The surface that the nanobody covered on the flavin prenyltransferase UbiX was built mainly from two helices, one near each end of the chain, together with neighboring loops, a short stretch of strand and the C-terminal tail. It mixed charged side chains with hydrophobic ones.

Target sequence: MTKRVLVAITGASGAIYGVRLVKALKTLDAEIHLVVSRWGAETLKFETGMTASALKQEADMVYREDDLTAGPASGSFDLDAMVVIPCSMKTLAGIAHGYADNLIARAADCALKERRKLILVPRETPLNLIHIRNMAIVTEAGAVVIPASPSFWSKPQTVEELVDSVVERVIAHIGLFQDNAAKWDETGQSQ

Starting nanobody (VHH) sequence: DVQLVESGGGLVQAGGSLRLSCAASGFTVFDAAMYWGRQAPGKGREWVSFILAGSSLAAYASSVKGRFTISRDNAKNTLYLQMNNLKPEDTALYYCAKKDSSGRNASYSWGQGTQVTVSS

Modelled complex:
């Protein structure tokens, strides 16, 4: 079963985390829905040289941040998971307090009320108490907070390998590794 | 034409190690999602591990996680499976696969397999 995943890229440092997730989701045959905030697009261009247009070509559906008429703004929109990667402190605050004034915040609000998977990948340093409390609030509401804190366990040799350590955790929480295994067994079983 | 040739199987005692190789031709291993699968006698095929296209991001079946490591050598265009702390239940025909197409009707190119037998 193909999972429908909404990826939101917001204006925190670490646009590469979003890029690497989109590429991984494509390889895993997810149906990719993408929204890039205004500041997310600027950060993407500055940090990676990639335009938002180039990244949008990798997605199955693309939405404008300011389009509250889009499908993801409705609780009836069939969505398996939403990932905000990177998640800015502005976006975190909006989600934590139900301040759904754009498509990203509204879609996250819908994910919480419908008890769908919502994964937030914040990147901010240092953190103040407001940031920490907002993370606690979204966690109590059912979101999973996966900080952009890469692992060195695998002894990474490139930036991409570092970034991928976080992306792997996101994919695991979406459940796509298990889905990929199921597709493989089904395909191989009839040989 | 895509070809996948596995090697490195054999007979090993429990607790031992083997390294399987999958020599690939007709495509670049780095550019494809690559898989190791296995089929034990009297059982269906099961996936063991995969590694994503253009990435070092890999995943493992729970039965082998922490013991097996998938990797590739781009200079040799070869996929590897390092198997440590082997158990009798790891006995199976091991084969590699390349994902050829994506989506609901995903297709794969398969190797012929290499036998691994783990004695107690």

Every structure and outcome described here was computed, and none was measured. Residues were numbered sequentially along each chain, without an antibody numbering scheme. Each step made one or more substitutions in the reference, meaning the best binder so far, and was compared with it.

## Step 1: Ser56Asn + Ser102Pro

Ser56Asn + Ser102Pro outperformed the starting design in silico by a wide margin, and the pair was carried forward as the reference. The starting nanobody had no reliable placement on the target. In the variant, Asn56 in CDR2 formed a hydrogen bond to target Glu161, while Pro102 in CDR3 grazed target Asp29. An asparagine amide reaches farther toward a carboxylate than a serine hydroxyl does, and proline restricts the backbone, but this step could not separate their contributions.

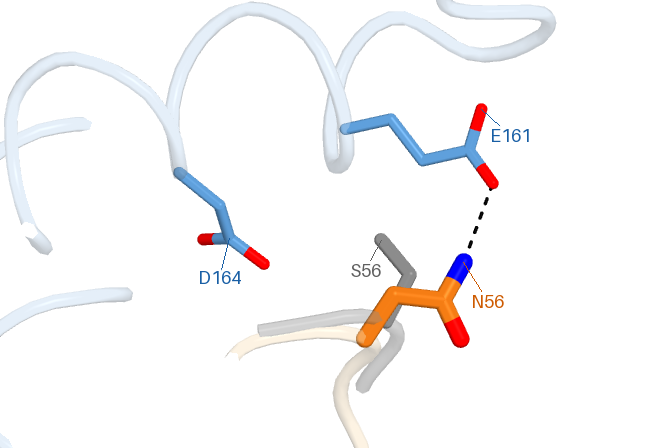
Ser56Asn beside target Glu161 and Asp164, with the old side chain in gray, the new one in orange and target residues in blue. The close-ups each come from a single predicted structure, whose polar contacts are dashed; the text follows the consensus of the predictions, so the two can differ.

## Step 2: Asn56Thr

Asn56Thr ranked lower than the reference. Threonine rested against target Glu161 without the hydrogen bond that asparagine had made, and binder Arg104 lost its contact with target Met1. The shorter, branched side chain probably placed its polar group less well.

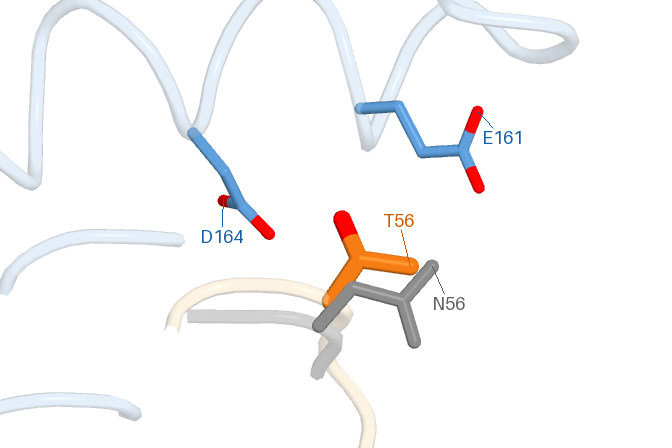
Asn56Thr with target Glu161 and Asp164.

## Step 3: Pro102Ser

Restoring serine through Pro102Ser was predicted to impair binding severely. Proline had made only slight contact with target Asp29, yet without it the nanobody could not be placed with confidence, even with Asn56 present. Proline was therefore needed for the gain in step 1, perhaps because it held CDR3 in a suitable shape.

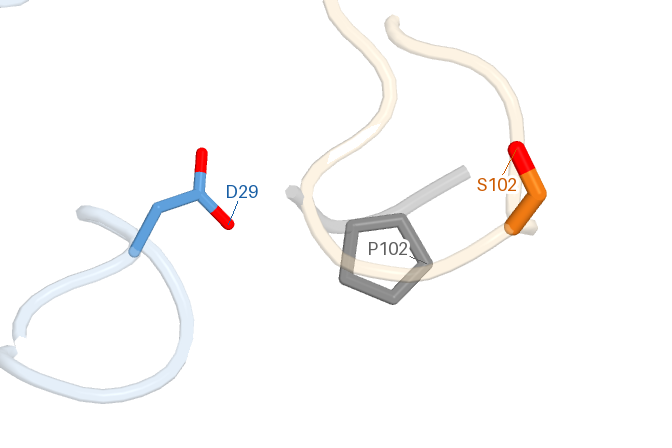
Pro102Ser, overlaid on the reference pose, near target Asp29.

## Step 4: Ser55Ile

Ser55Ile underperformed in silico. The CDR2 serine had lightly touched target Arg20 and Asp164, whereas isoleucine left the pose uncertain. A bulky hydrocarbon was plausibly a poor neighbor for these two charged residues.

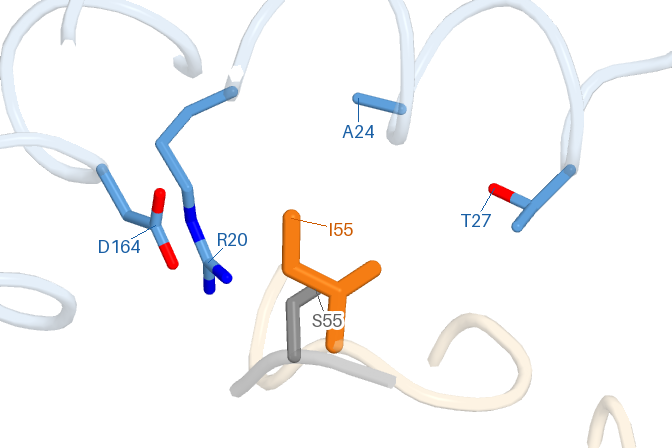
Ser55Ile among target Arg20, Ala24, Thr27 and Asp164.

## Step 5: Pro102Gly + Asn105Asp

The double substitution Pro102Gly + Asn105Asp ranked far lower. In the reference, these CDR3 residues had brushed target Asp29 and Gln191, respectively, but the variant gave no dependable complex. Backbone flexibility and a negative charge arrived together, so neither could be blamed from this step alone.

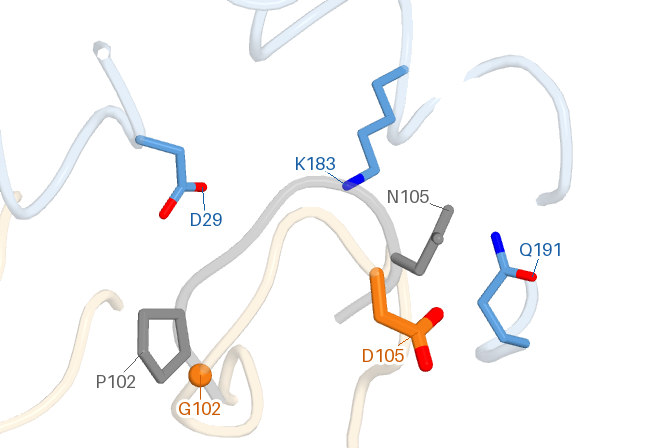
Pro102Gly + Asn105Asp, overlaid on the reference pose, with target Asp29, Lys183 and Gln191.

## Step 6: Ser55Gly

Ser55Gly was predicted to be harmful. Glycine kept the faint contact with target Arg20 but lost that with Asp164. Elsewhere, binder Asn56 and Leu57 gained packing against target Glu161 and Val167, respectively, while binder Arg104 left target Met1. Together with step 4, this suggested that a small polar side chain suited position 55 better than a larger nonpolar one or none at all.

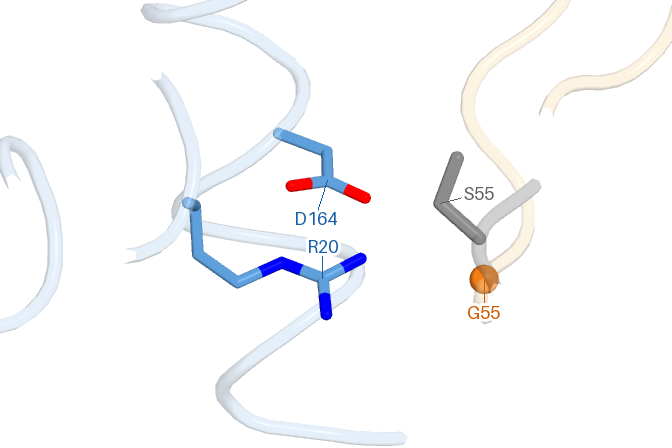
Ser55Gly beside target Arg20 and Asp164.

## Step 7: Ala59Tyr

Ala59Tyr was predicted to be harmless, ranking about level with the reference, and was not carried forward. The CDR2 alanine had lain against target Phe177, whereas tyrosine reached target Leu28, Ile171 and Gln178. Meanwhile, binder Phe50 lost its packing with target Phe177, as did binder Arg104 with target Met1. The new contacts appeared merely to offset those given up.

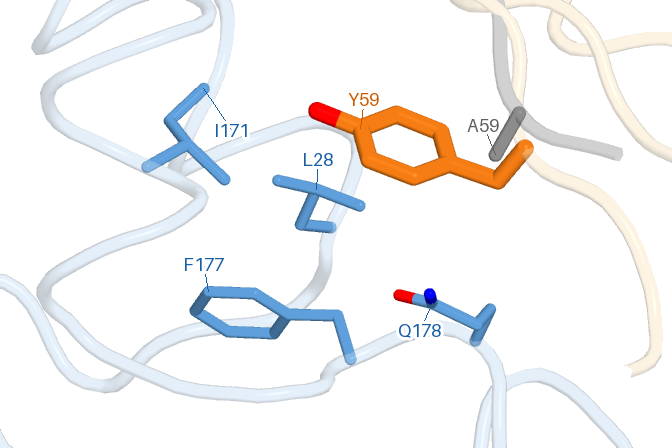
Ala59Tyr with target Leu28, Ile171, Phe177 and Gln178.

## Step 8: Ala53Tyr

With Ala53Tyr, the nanobody ranked far lower. Alanine at this CDR2 position had just reached target Thr27, and the tyrosine variant had no well-defined pose. The aromatic ring may have been too large for the space available.

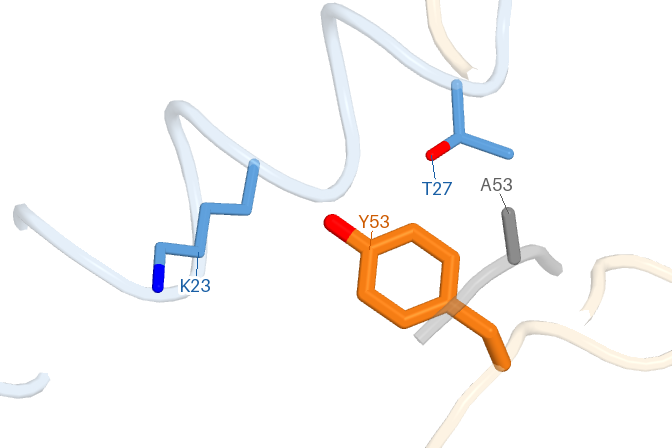
Ala53Tyr near target Lys23 and Thr27.

## Step 9: Asn105Asp

Asn105Asp alone was predicted to be very harmful. Asparagine had only skimmed target Gln191, but aspartate left the placement of the whole nanobody unresolved. Since the two side chains are almost the same size, the added charge or the lost amide donor was the likely cause. The slight original contact did not explain so large an effect.

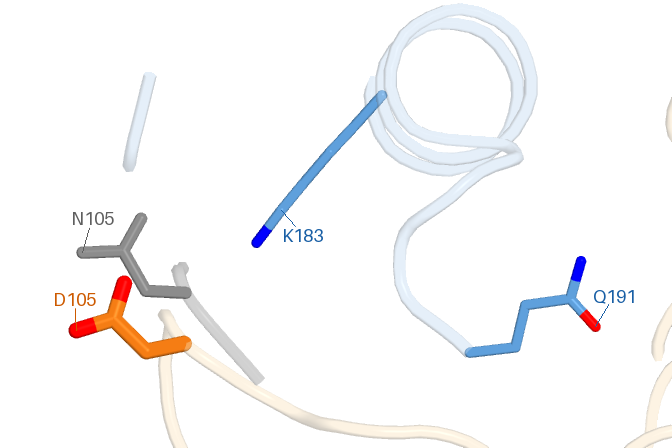
Asn105Asp with target Lys183 and Gln191.

## Step 10: Leu57Tyr

Leu57Tyr underperformed badly in silico. The CDR2 leucine had packed against target Asp164 and Glu168, one helical turn apart, and no trustworthy pose emerged with tyrosine. Even acidic residues offer methylene groups for packing, and leucine probably fitted this surface better than a long, rigid ring could.

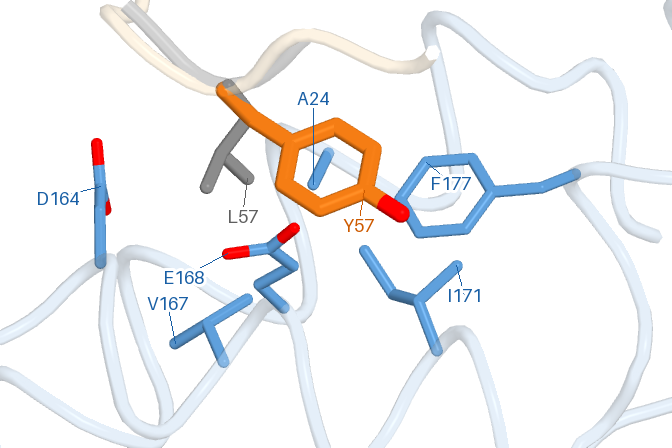
Leu57Tyr, overlaid on the reference pose, among target Ala24, Asp164, Val167, Glu168, Ile171 and Phe177.

## Step 11: Pro102His

Pro102His ranked lower than the reference. Where proline had scarcely met target Asp29, histidine formed a hydrogen bond to it and also leaned on target Lys26. Binder Tyr108 and Trp110 gained contacts with target Thr187 and Gln191, respectively, although binder Arg104 lost target Met1. These added interactions apparently could not make up for the loss of proline's backbone restraint.

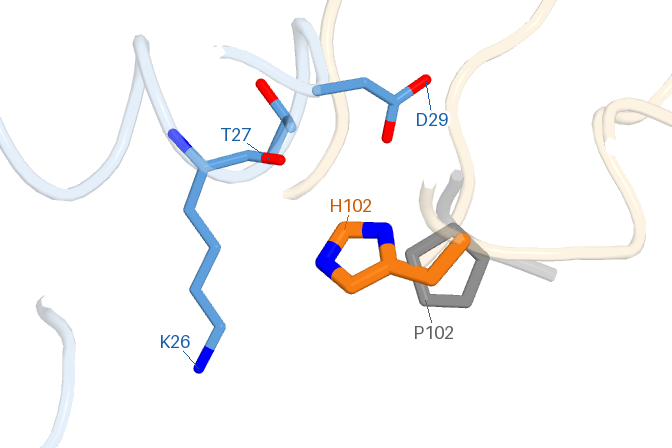
Pro102His beside target Lys26, Thr27 and Asp29.

## Step 12: Ala53Leu

Ala53Leu was predicted to impair binding greatly. The light contact between alanine and target Thr27 gave way to an uncertain pose. As with tyrosine, a large and mostly nonpolar side chain seemed ill suited to the neighborhood of target Lys23 and Thr27.

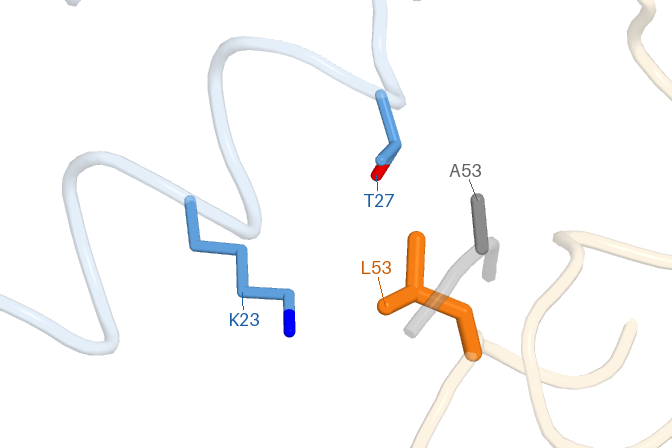
Ala53Leu near target Lys23 and Thr27.

## Step 13: Ser107Asn

The Ser107Asn variant underperformed in silico. Neither side chain at this CDR3 position made a consistent contact with the target, so the contacts offered no explanation.

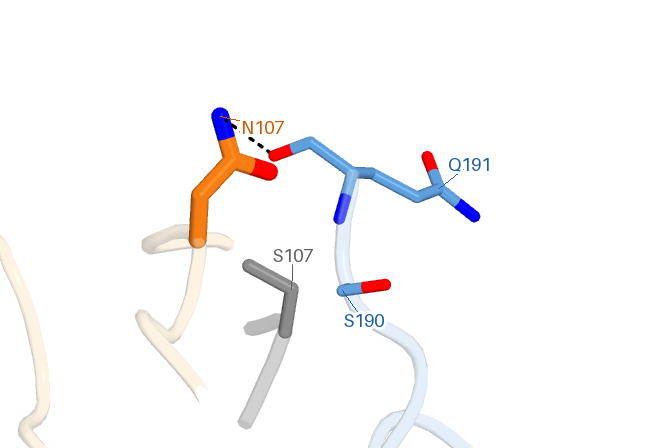
Ser107Asn with target Ser190 and Gln191.

## Step 14: Pro102Gly

On its own, Pro102Gly ranked far lower. The pose that had set proline at the edge of target Asp29 was no longer reliably predicted. Each substitution of step 5 was thus damaging by itself. Serine, histidine and glycine had all fallen short of proline, consistent with a need for a constrained backbone here.

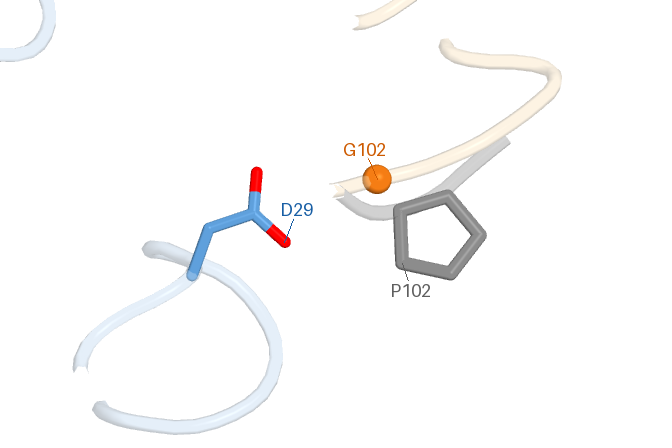
Pro102Gly, overlaid on the reference pose, near target Asp29.

## Step 15: Ala53Asp

Ala53Asp was predicted to improve binding greatly, and the variant became the reference. In place of alanine's marginal contact with target Thr27, aspartate formed a salt bridge with target Lys23. A short acidic side chain probably succeeded where tyrosine and leucine had not because it complemented the lysine while adding little bulk.

The pose also shifted. Binder Phe50 gained packing against target Thr27, and binder Leu57 against target Val167 and Ile171. In exchange, binder Trp47 lost target Ala181, binder Leu52 lost target Leu28, and the hydrogen bond from binder Asn56 to target Glu161 disappeared. The gain may therefore have reflected the new seating as well as the salt bridge.

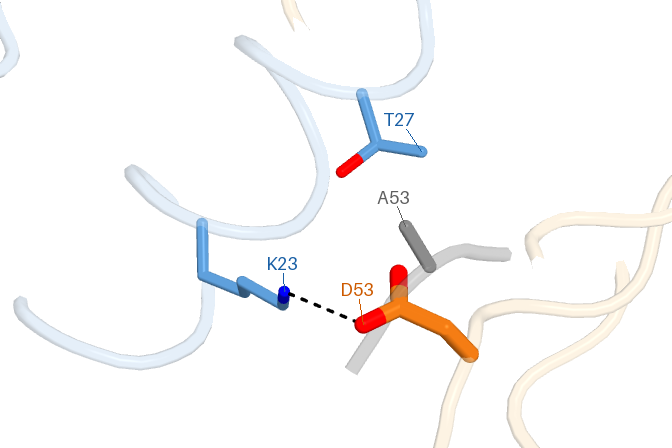
Ala53Asp near target Lys23 and Thr27.

## Step 16: Phe50Leu + Leu57Glu

Phe50Leu + Leu57Glu ranked far lower than the new reference. In CDR2, Phe50 had rested on target Thr27, Leu28 and Phe177, and Leu57 on target Asp164, Val167, Glu168 and Ile171. The variant could not be positioned reliably. Leucine may have filled the aromatic site poorly, and glutamate may have been repelled by the target's carboxylates, but neither substitution was tested alone.

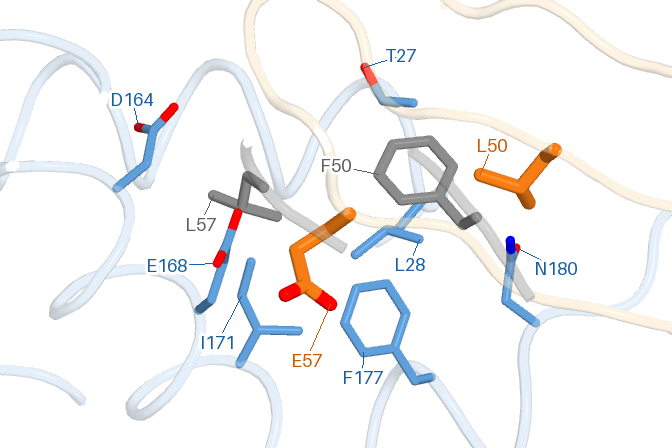
Phe50Leu + Leu57Glu among target Thr27, Leu28, Asp164, Glu168, Ile171, Phe177 and Asn180.

## The resulting design

The best design overall came from step 15. It carried Ala53Asp + Ser56Asn + Ser102Pro and ranked far higher than the start, with an interface predicted at moderate confidence.

Final nanobody sequence: DVQLVESGGGLVQAGGSLRLSCAASGFTVFDAAMYWGRQAPGKGREWVSFILDGSNLAAYASSVKGRFTISRDNAKNTLYLQMNNLKPEDTALYYCAKKDSPGRNASYSWGQGTQVTVSS

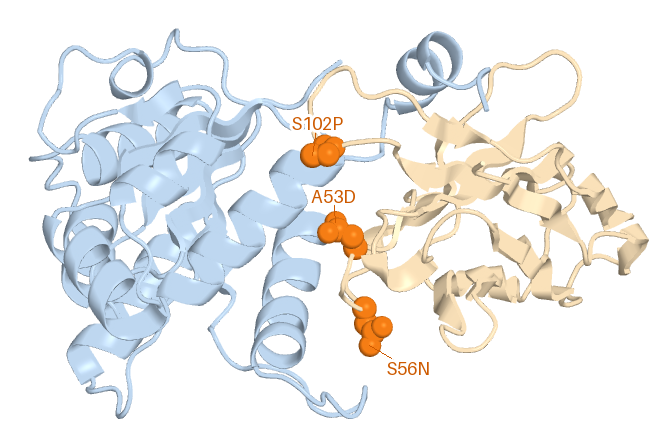
The whole final complex, with the target in pale blue, the binder in pale orange and the side chains that differ from the start as orange spheres.

The predictions favored a binder with a hydrophobic center in CDR2, where Phe50, Leu52, Leu57 and Ala59 together covered target Ala24, Thr27, Leu28, Val167, Ile171 and Phe177. Around it they favored short polar side chains: aspartate at binder position 53 to pair with target Lys23, and serine at 55, which in the final model formed a hydrogen bond to target Asp164. The backbone of binder Ala58 bonded to target Glu168. Asparagine was preferred to threonine at binder position 56, although that comparison preceded the shift in pose.

In CDR3, the predictions favored proline at 102, asparagine at 105 and serine at 107, although other residues made the main contacts. Binder Lys99 and Arg104 formed salt bridges with target Asp29 and Asp60, respectively, and binder Tyr108 formed a hydrogen bond to target Asp29. Tyr35 in CDR1 bonded to the backbone of target Thr27, while binder Arg45, Trp47, Ala97 and Trp110 gathered around target Trp184. These contact residues were never varied, so their roles rested on the modelled structure alone.

The changes to avoid, according to the predictions, were bulky side chains at binder position 53, isoleucine or glycine at 55, tyrosine at 57, aspartate at 105, the pairing of a smaller residue at 50 with an acid at 57, and replacement of Pro102, even by a residue that touched more of the target.